A glutamine, sitting where a strand gives way to a loop, stood out at this site on the FxLYD domain-containing protein of Bordetella pertussis: both chains of the starting antibody Fv touched it. All structures and outcomes here were computed, and none was checked by experiment.

Target: MTGSLSNQGAKRIGRAWVVFALYDSQGREIGRVKEQSIGPIAPGEIWQIRSTTPQPFERFSAIEIKAE

Starting Fv: VH: QVQLQESGPGLVKPSETLSLTCTVSGGSISSGNSLWGWIRQPPGKGLEWIGSIFYSGSADYNPSLKSRVTISVDTSKNQFSLKMNSMTAADTAVYYCARGRLVFYENDEPYEPDSRQYWGQGTLVTVSS VL: QSALTQPPSVSGAPGQRVAISCTGSSAIIGAGTAVHWYQQLPRTAPKLLIYGNSYRPSGVPDRFSGSQSGTSASLVITGLQPEDEADYFCQSSDSSTDAVVFGTGTKVTVL

Predicted complex (target, then binder):
Amino acid sequence: MTGSLSNQGAKRIGRAWVVFALYDSQGREIGRVKEQSIGPIAPGEIWQIRSTTPQPFERFSAIEIKAE
Amino acid sequence: QVQLQESGPGLVKPSETLSLTCTVSGGSISSGNSLWGWIRQPPGKGLEWIGSIFYSGSADYNPSLKSRVTISVDTSKNQFSLKMNSMTAADTAVYYCARGRLVFYENDEPYEPDSRQYWGQGTLVTVSS
Amino acid sequence: QSALTQPPSVSGAPGQRVAISCTGSSAIIGAGTAVHWYQQLPRTAPKLLIYGNSYRPSGVPDRFSGSQSGTSASLVITGLQPEDEADYFCQSSDSSTDAVVFGTGTKVTVL
């Protein structure tokens, strides 16, 4: 699973989380993977996410994005 | 659709405190990926960031303004506010509130349907004796 | 006071290409922070046009493109349209303070 998280606000974020839901070929949710930033995300900064799982899947979706 | 609306006085006397409120509708100020900001623009001039706040109360401020600016959030009213002390004629500007977000992209396409920045329409604040 | 400098104005005829530069210190451009671009039509609030140096939000025409190299960023408008007549601002942050900085602004005139 690859993508990018962009801080499109004018506020420094101390830490961020993204939850990915995994789906099979029939659209059923079959798992979840959570990724957490190592450190802060500054205004305008982009966090490049490369998340791997041994679980086979057809499609994923970013279902939760949180900051603190 | 999220909407932001600035409210407050359009006229402030020199040395007094400006108090503005941004009311958020169509969305929650307590959203964990939303970041709330105040930006101003003097007539005919450029944009200046004032400060930003997360719903927890954690705030960042423009260092040049920090000594006289306070931003706060009231989650029960779905609002965030700006106070700026010691106003002068140089502070005459259109004041905007805005929402930015943490946005996830795959292949340059956002996952969230409500990934946009939203800005209020702006409110002119004139500092005049 | 802005630490991001843009030309005050650029102009072009419909269909032409215009470019807007945005130049700052190495603490503001090229220090791992990204440049955003905003379009401000007359008497309206700014609208995010480009984020992360070169990415377009959904709904922004592909005739708008952005790039960053060294201590400079650039917004390019190809196929210039009358509705592109507006003010354009770059935005970055200071890597030492995390302060948000807007550029001086550029007025695009369509001839």

H: and L: mark heavy- and light-chain residues, numbered sequentially along each chain, and unprefixed residues belong to the target. That glutamine was Gln8. CDR-H3 ran alongside it, making backbone hydrogen bonds to Ser4, Ser6 and Gln8, while H:Phe104 lay against a patch including Phe20, Ile49 and Phe60. CDR-H2 and CDR-L3 met the loop carrying Ala10, Lys11 and Arg12. Each design was built on the current lead and compared with it.

The first swap was H:R101T in CDR-H3, where the arginine had made a backbone-to-backbone hydrogen bond with Gln8. The model suggested that this left affinity far lower than before. No reliable pose emerged. Threonine has the same backbone groups, so the contacts did not explain the drop, though its branched side chain may have disturbed the loop's shape.

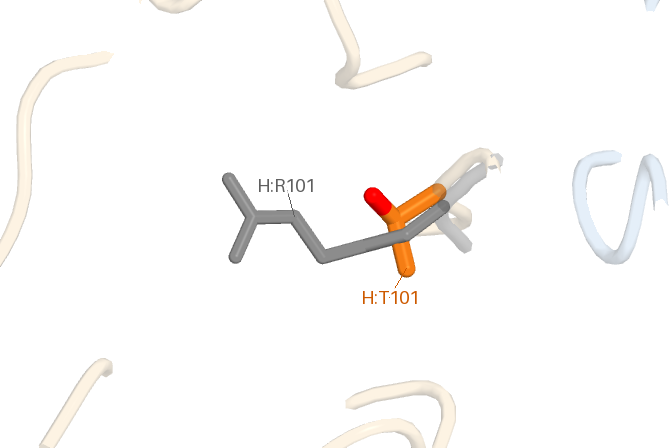
H:R101T, with no target residue near enough to draw; close-ups show the old side chain in gray, the new one in orange and target residues in blue. Dashes in these pictures mark polar contacts in a single prediction; only those that persist from model to model count as bonds in the text.

L:Y55H replaced a CDR-L2 tyrosine that had no consistent contact with the target. It rendered the binder neither more nor less potent in the prediction, and was not kept. The histidine found no lasting partner either, although L:Ala34 came to rest on Ile46. Presumably neither ring contributed much in this pose.

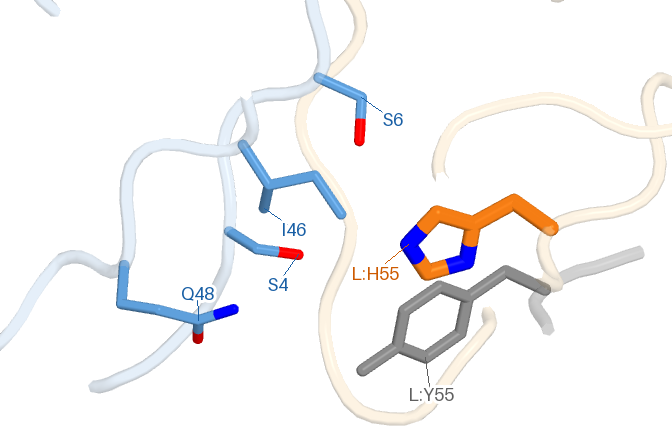
L:Y55H with target Ser4, Ser6, Ile46 and Gln48.

In CDR-H2, H:S58T changed a serine that had hydrogen-bonded to Lys11. This variant was predicted to bind much more weakly, and the model could not place it with confidence. Threonine keeps the hydroxyl, so the added methyl may have crowded its neighbors or strained the loop.

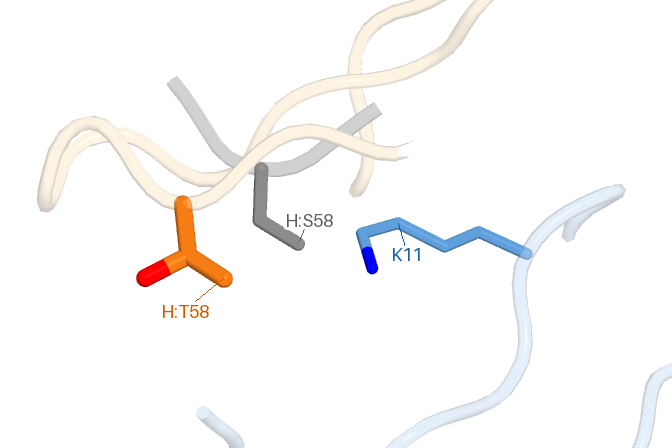
H:S58T beside target Lys11.

Next came L:Y51Q, at a framework tyrosine that had rested against Gln8. The variant was predicted to lose much of its affinity, and its binding geometry was left uncertain. A flexible amide may be a poor substitute for a broad, rigid ring supporting Gln8.

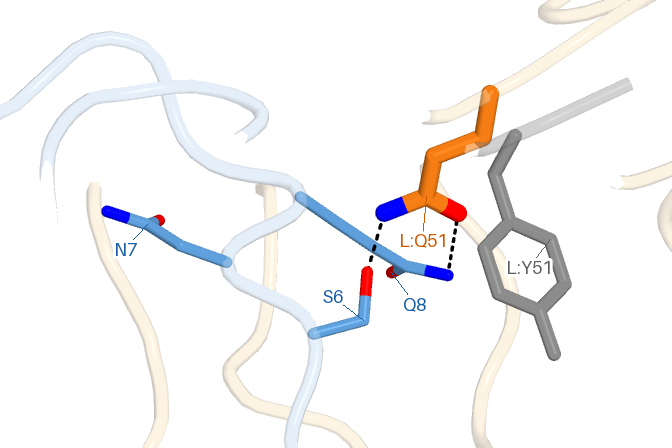
L:Y51Q with target Ser6, Asn7 and Gln8.

H:E112W altered a CDR-H3 glutamate that had only grazed Ile65. After the swap, the binder was expected to bind far more loosely, with no dependable pose. The indole may have been too bulky for the loop, but such a faint original contact offered little explanation.

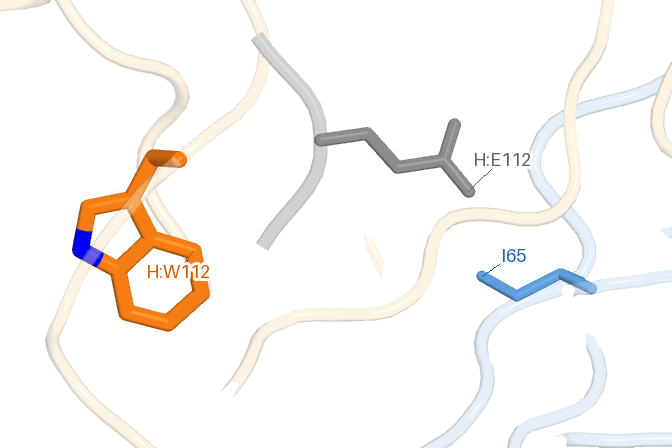
H:E112W near target Ile65, with the variant overlaid on the earlier design's pose.

L:A34G took the methyl off a CDR-L1 alanine that had just brushed Gly44. The model put affinity higher than before, and this became the current lead. The glycine formed a backbone-to-backbone hydrogen bond with Gly44. Losing the side chain likely let the two main chains approach more closely.

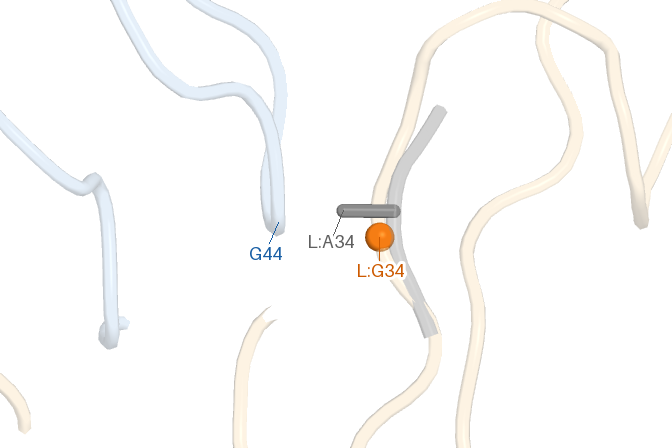
L:A34G beside target Gly44.

H:S52Y/E106Q/Y111E combined three swaps. In CDR-H2, H:Ser52 had touched Ala10 and Lys11 and hydrogen-bonded to the Ala10 backbone. In CDR-H3, H:Glu106 had lain against Phe60, while H:Tyr111 had bonded to the Phe60 backbone and covered Ser61 and Ala62. The set rendered the binder more potent in the model, and all three swaps were carried forward.

H:Tyr52 leaned on Lys11, H:Gln106 took over the bond to the Phe60 backbone, and H:Glu111 bonded to the Ala62 backbone. H:Asn33 gained a main-chain bond with Ile65 and H:Val103 another bond to Ser6, while the bonds from H:Ser58 to Lys11 and H:Asp60 to Arg12 disappeared. Glutamine can donate to a carbonyl and glutamate can accept from a backbone NH, which may have suited this stretch, but no single swap could be credited.

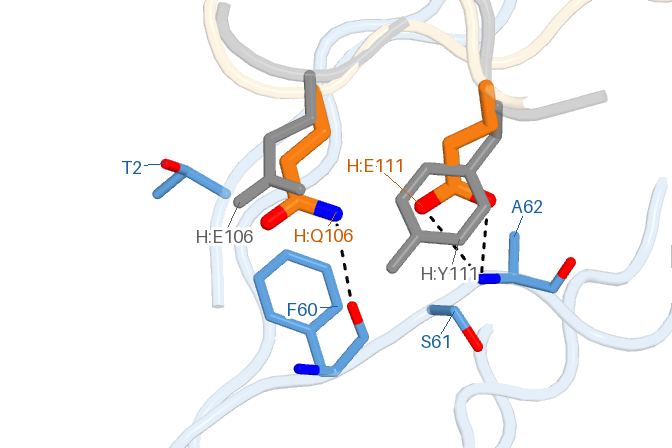
H:E106Q/Y111E with target Thr2, Phe60, Ser61 and Ala62.

H:Q117I replaced a CDR-H3 glutamine that by then only skimmed Gln8. The variant was predicted to bind less strongly. Isoleucine made no persistent target contact, and L:Tyr51 lost a hydrogen bond to Gln8, suggesting that the amide had helped organize the polar surroundings of that residue.

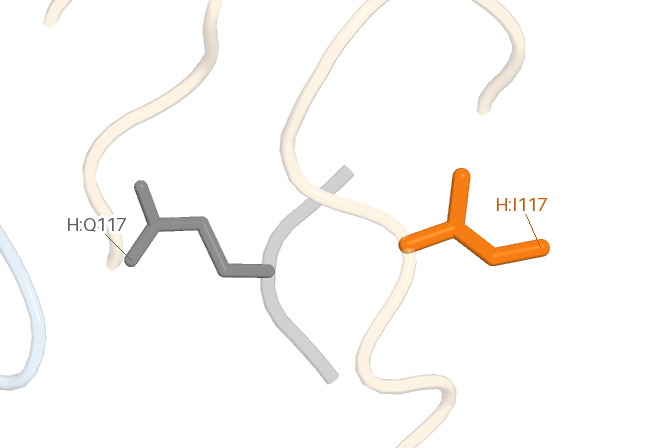
H:Q117I, with the old binder overlaid on the new pose and no target residue near enough to draw.

H:N33Y/E111D with L:S93F touched three loops. H:Asn33 in CDR-H1 had packed and paired its backbone with Ile65, H:Glu111 had contacted Ser61 and bonded to Ala62, and L:Ser93 in CDR-L3 had bonded to the Ala10 backbone. The variant was predicted to lose a great deal of affinity, and no trustworthy complex was found. Two new rings could have crowded the interface, or aspartate could have fallen short of Ala62; the effects could not be separated.

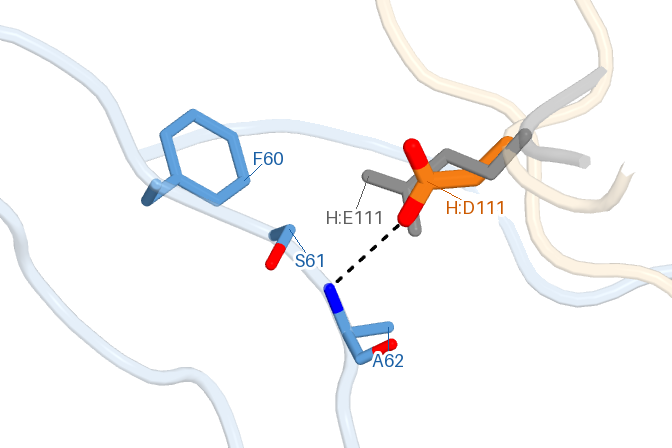
H:E111D with target Phe60, Ser61 and Ala62.

L:G34E put a side chain back on the CDR-L1 glycine, whose backbone bond now went to Pro43. After this swap, the binder was expected to bind far more loosely, and the model settled on no convincing pose. Since glycine had also outperformed alanine, the simplest inference was that this close approach left little room for a side chain.

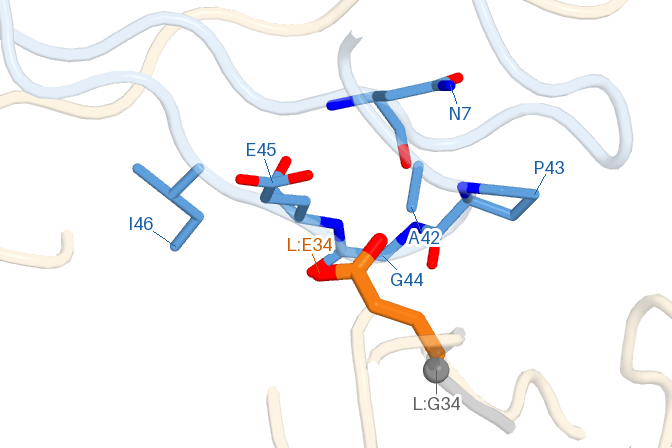
L:G34E overlaid on the earlier design's pose, with target Asn7, Ala42, Pro43, Gly44, Glu45 and Ile46.

L:Y55H was then tried on the current lead, where the tyrosine lay against Ile46. The model suggested higher affinity than before, and the swap was kept. Histidine held the Ile46 contact, and H:Gln117 gained a hydrogen bond to Gln8. The smaller ring may have let the interface settle now that this position touched the target. A swap that had looked neutral earlier thus depended on its background.

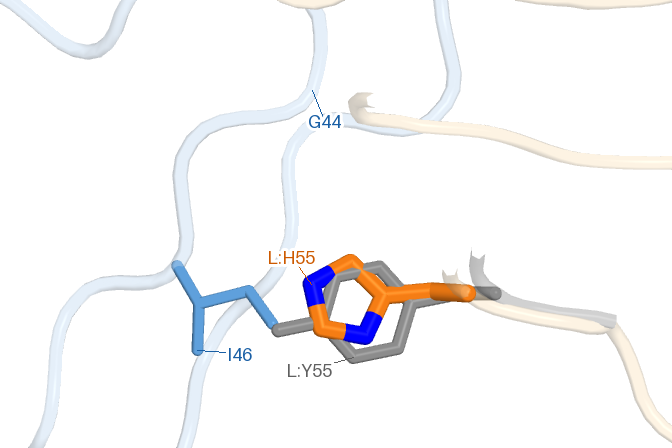
L:Y55H with target Gly44 and Ile46.

H:Y52S/Q106E/E111Y restored three starting residues. H:Tyr52 had been resting on Ala10 and Lys11, H:Gln106 bonding to the Phe60 backbone, and H:Glu111 to that of Ala62. The reversal rendered the binder much less potent by prediction. The old bonds to Ala10, Lys11, Arg12 and, from H:Tyr111, Phe60 returned. However, H:Asn33 lost its main-chain bond with Ile65, H:Val103 its added bond to Ser6, and H:Tyr105 its bond to Gln8. Bonding along the target's strands seemed to matter more than the recovered contacts.

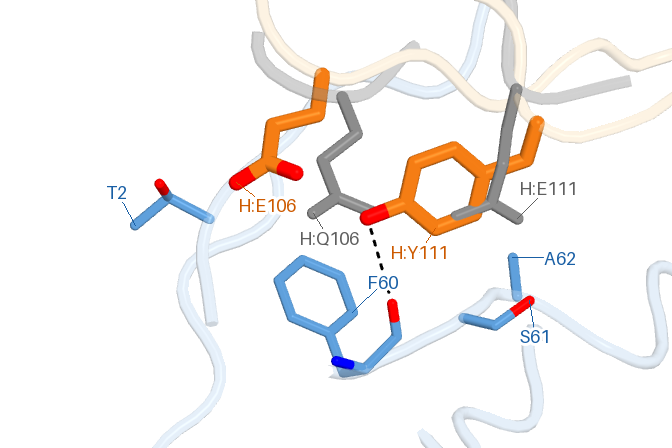
H:Q106E/E111Y with target Thr2, Phe60, Ser61 and Ala62.

H:Q117I was revisited, with the glutamine now both touching and hydrogen-bonding to Gln8. This variant was predicted to bind far less strongly. Isoleucine still touched Gln8 but could not bond to it through its side chain, and L:His36 lost contact with Pro43. The steeper penalty this time fitted the amide having more to lose.

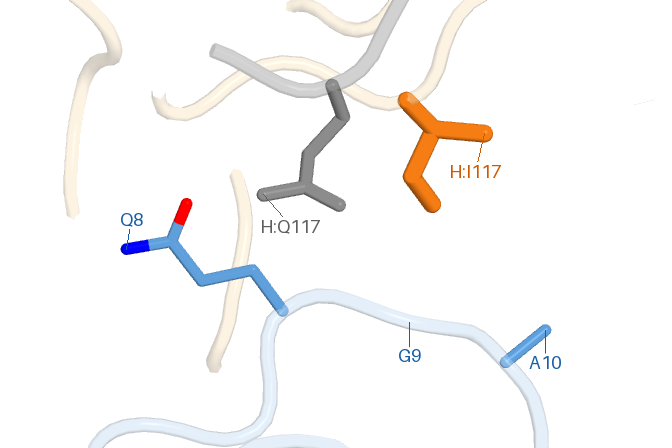
H:Q117I with target Gln8, Gly9 and Ala10.

Another design joined H:D60S with L:T33H/Y51Q. H:Asp60 in CDR-H2 had formed a salt bridge with Lys11, L:Thr33 in CDR-L1 had rested on Pro43, and L:Tyr51 on Ser6 and Gln8. It was expected to lose much of the current lead's affinity. H:Ser60 touched Lys11 without the charge pairing, and L:His33 scarcely reached Ala42. L:Gln51 hydrogen-bonded to Ser6 and Gln8, yet the same H:Asn33, H:Val103 and H:Tyr105 bonds vanished as in the reversal. Blame could not be assigned to one swap, though L:Y51Q had already fared badly alone.

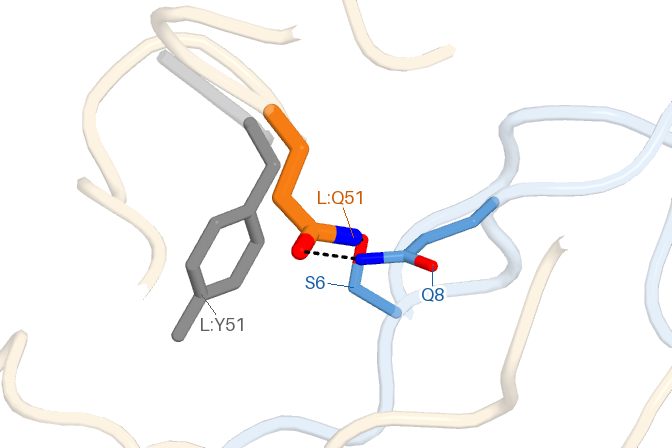
L:Y51Q with target Ser6 and Gln8, the old binder overlaid on the new pose.

H:R101I/V103G came with L:H55N. H:Arg101 had paired its backbone with Gln8, H:Val103 had bonded to Ser6 and touched Gln8, and L:His55 had lain on Ile46. After these swaps, the computed binding was much looser, and no credible pose was obtained. Glycine may have slackened the paired strand, and isoleucine is branched like the earlier threonine at H:101, but the contribution of each swap stayed unknown.

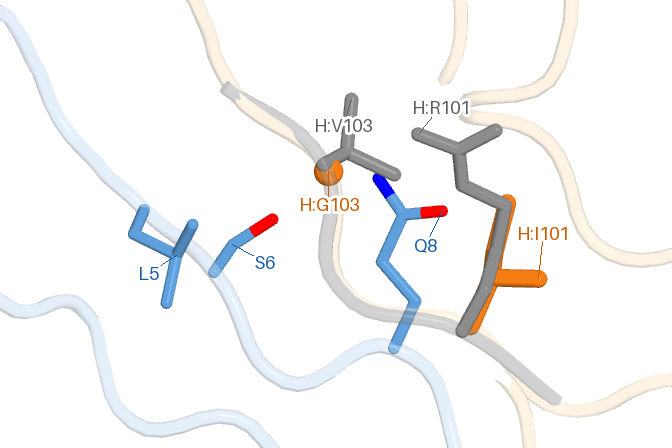
H:R101I/V103G with target Leu5, Ser6 and Gln8.

The best design overall carried H:S52Y/E106Q/Y111E and L:A34G/Y55H. It had a confidently modelled interface and was predicted to bind far better than the starting Fv.

Its sequence: VH: QVQLQESGPGLVKPSETLSLTCTVSGGSISSGNSLWGWIRQPPGKGLEWIGYIFYSGSADYNPSLKSRVTISVDTSKNQFSLKMNSMTAADTAVYYCARGRLVFYQNDEPEEPDSRQYWGQGTLVTVSS VL: QSALTQPPSVSGAPGQRVAISCTGSSAIIGAGTGVHWYQQLPRTAPKLLIYGNSHRPSGVPDRFSGSQSGTSASLVITGLQPEDEADYFCQSSDSSTDAVVFGTGTKVTVL

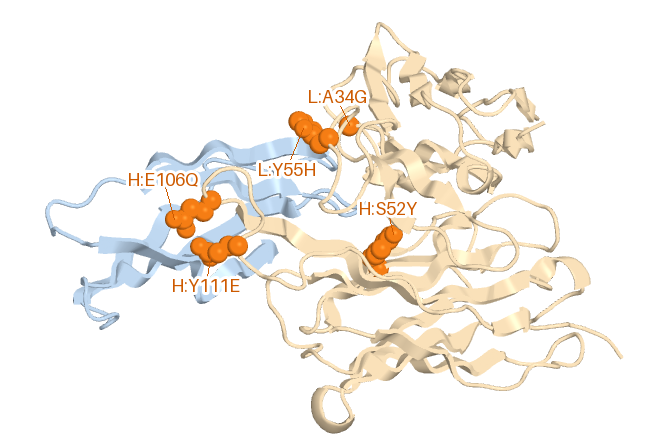
The whole final complex, with the target in pale blue, the binder in pale orange and side chains that differ from the start as orange spheres.

Overall, the predictions favored a binder that paired its CDR-H3 backbone with Ser4, Ser6 and Gln8, and its CDR-H1 backbone with Ile65 and Ala67. Hydrophobic packing came from H:Phe104 against Phe20, Ile49 and Phe60, and from H:Leu102 against Leu5, Ile65 and Ala67, though neither was varied. Around Gln8, they favored an amide at H:117 and an aromatic ring at L:51. The Pro43 to Ile46 stretch suited glycine at L:34 and, in the improved background, histidine at L:55. H:Tyr52, H:Gln106 and H:Glu111 were favored as a set, the latter two bonding to the backbone of Phe60 and Ala62. H:Asp60 and L:Asp98 supplied negative charges for Lys11 and Arg12, although neither was tested alone.

The predictions argued against threonine at H:58 or H:101, tryptophan at H:112, isoleucine at H:117, glutamate at L:34, and trading the L:51 ring for glutamine, even where that offered new hydrogen bonds.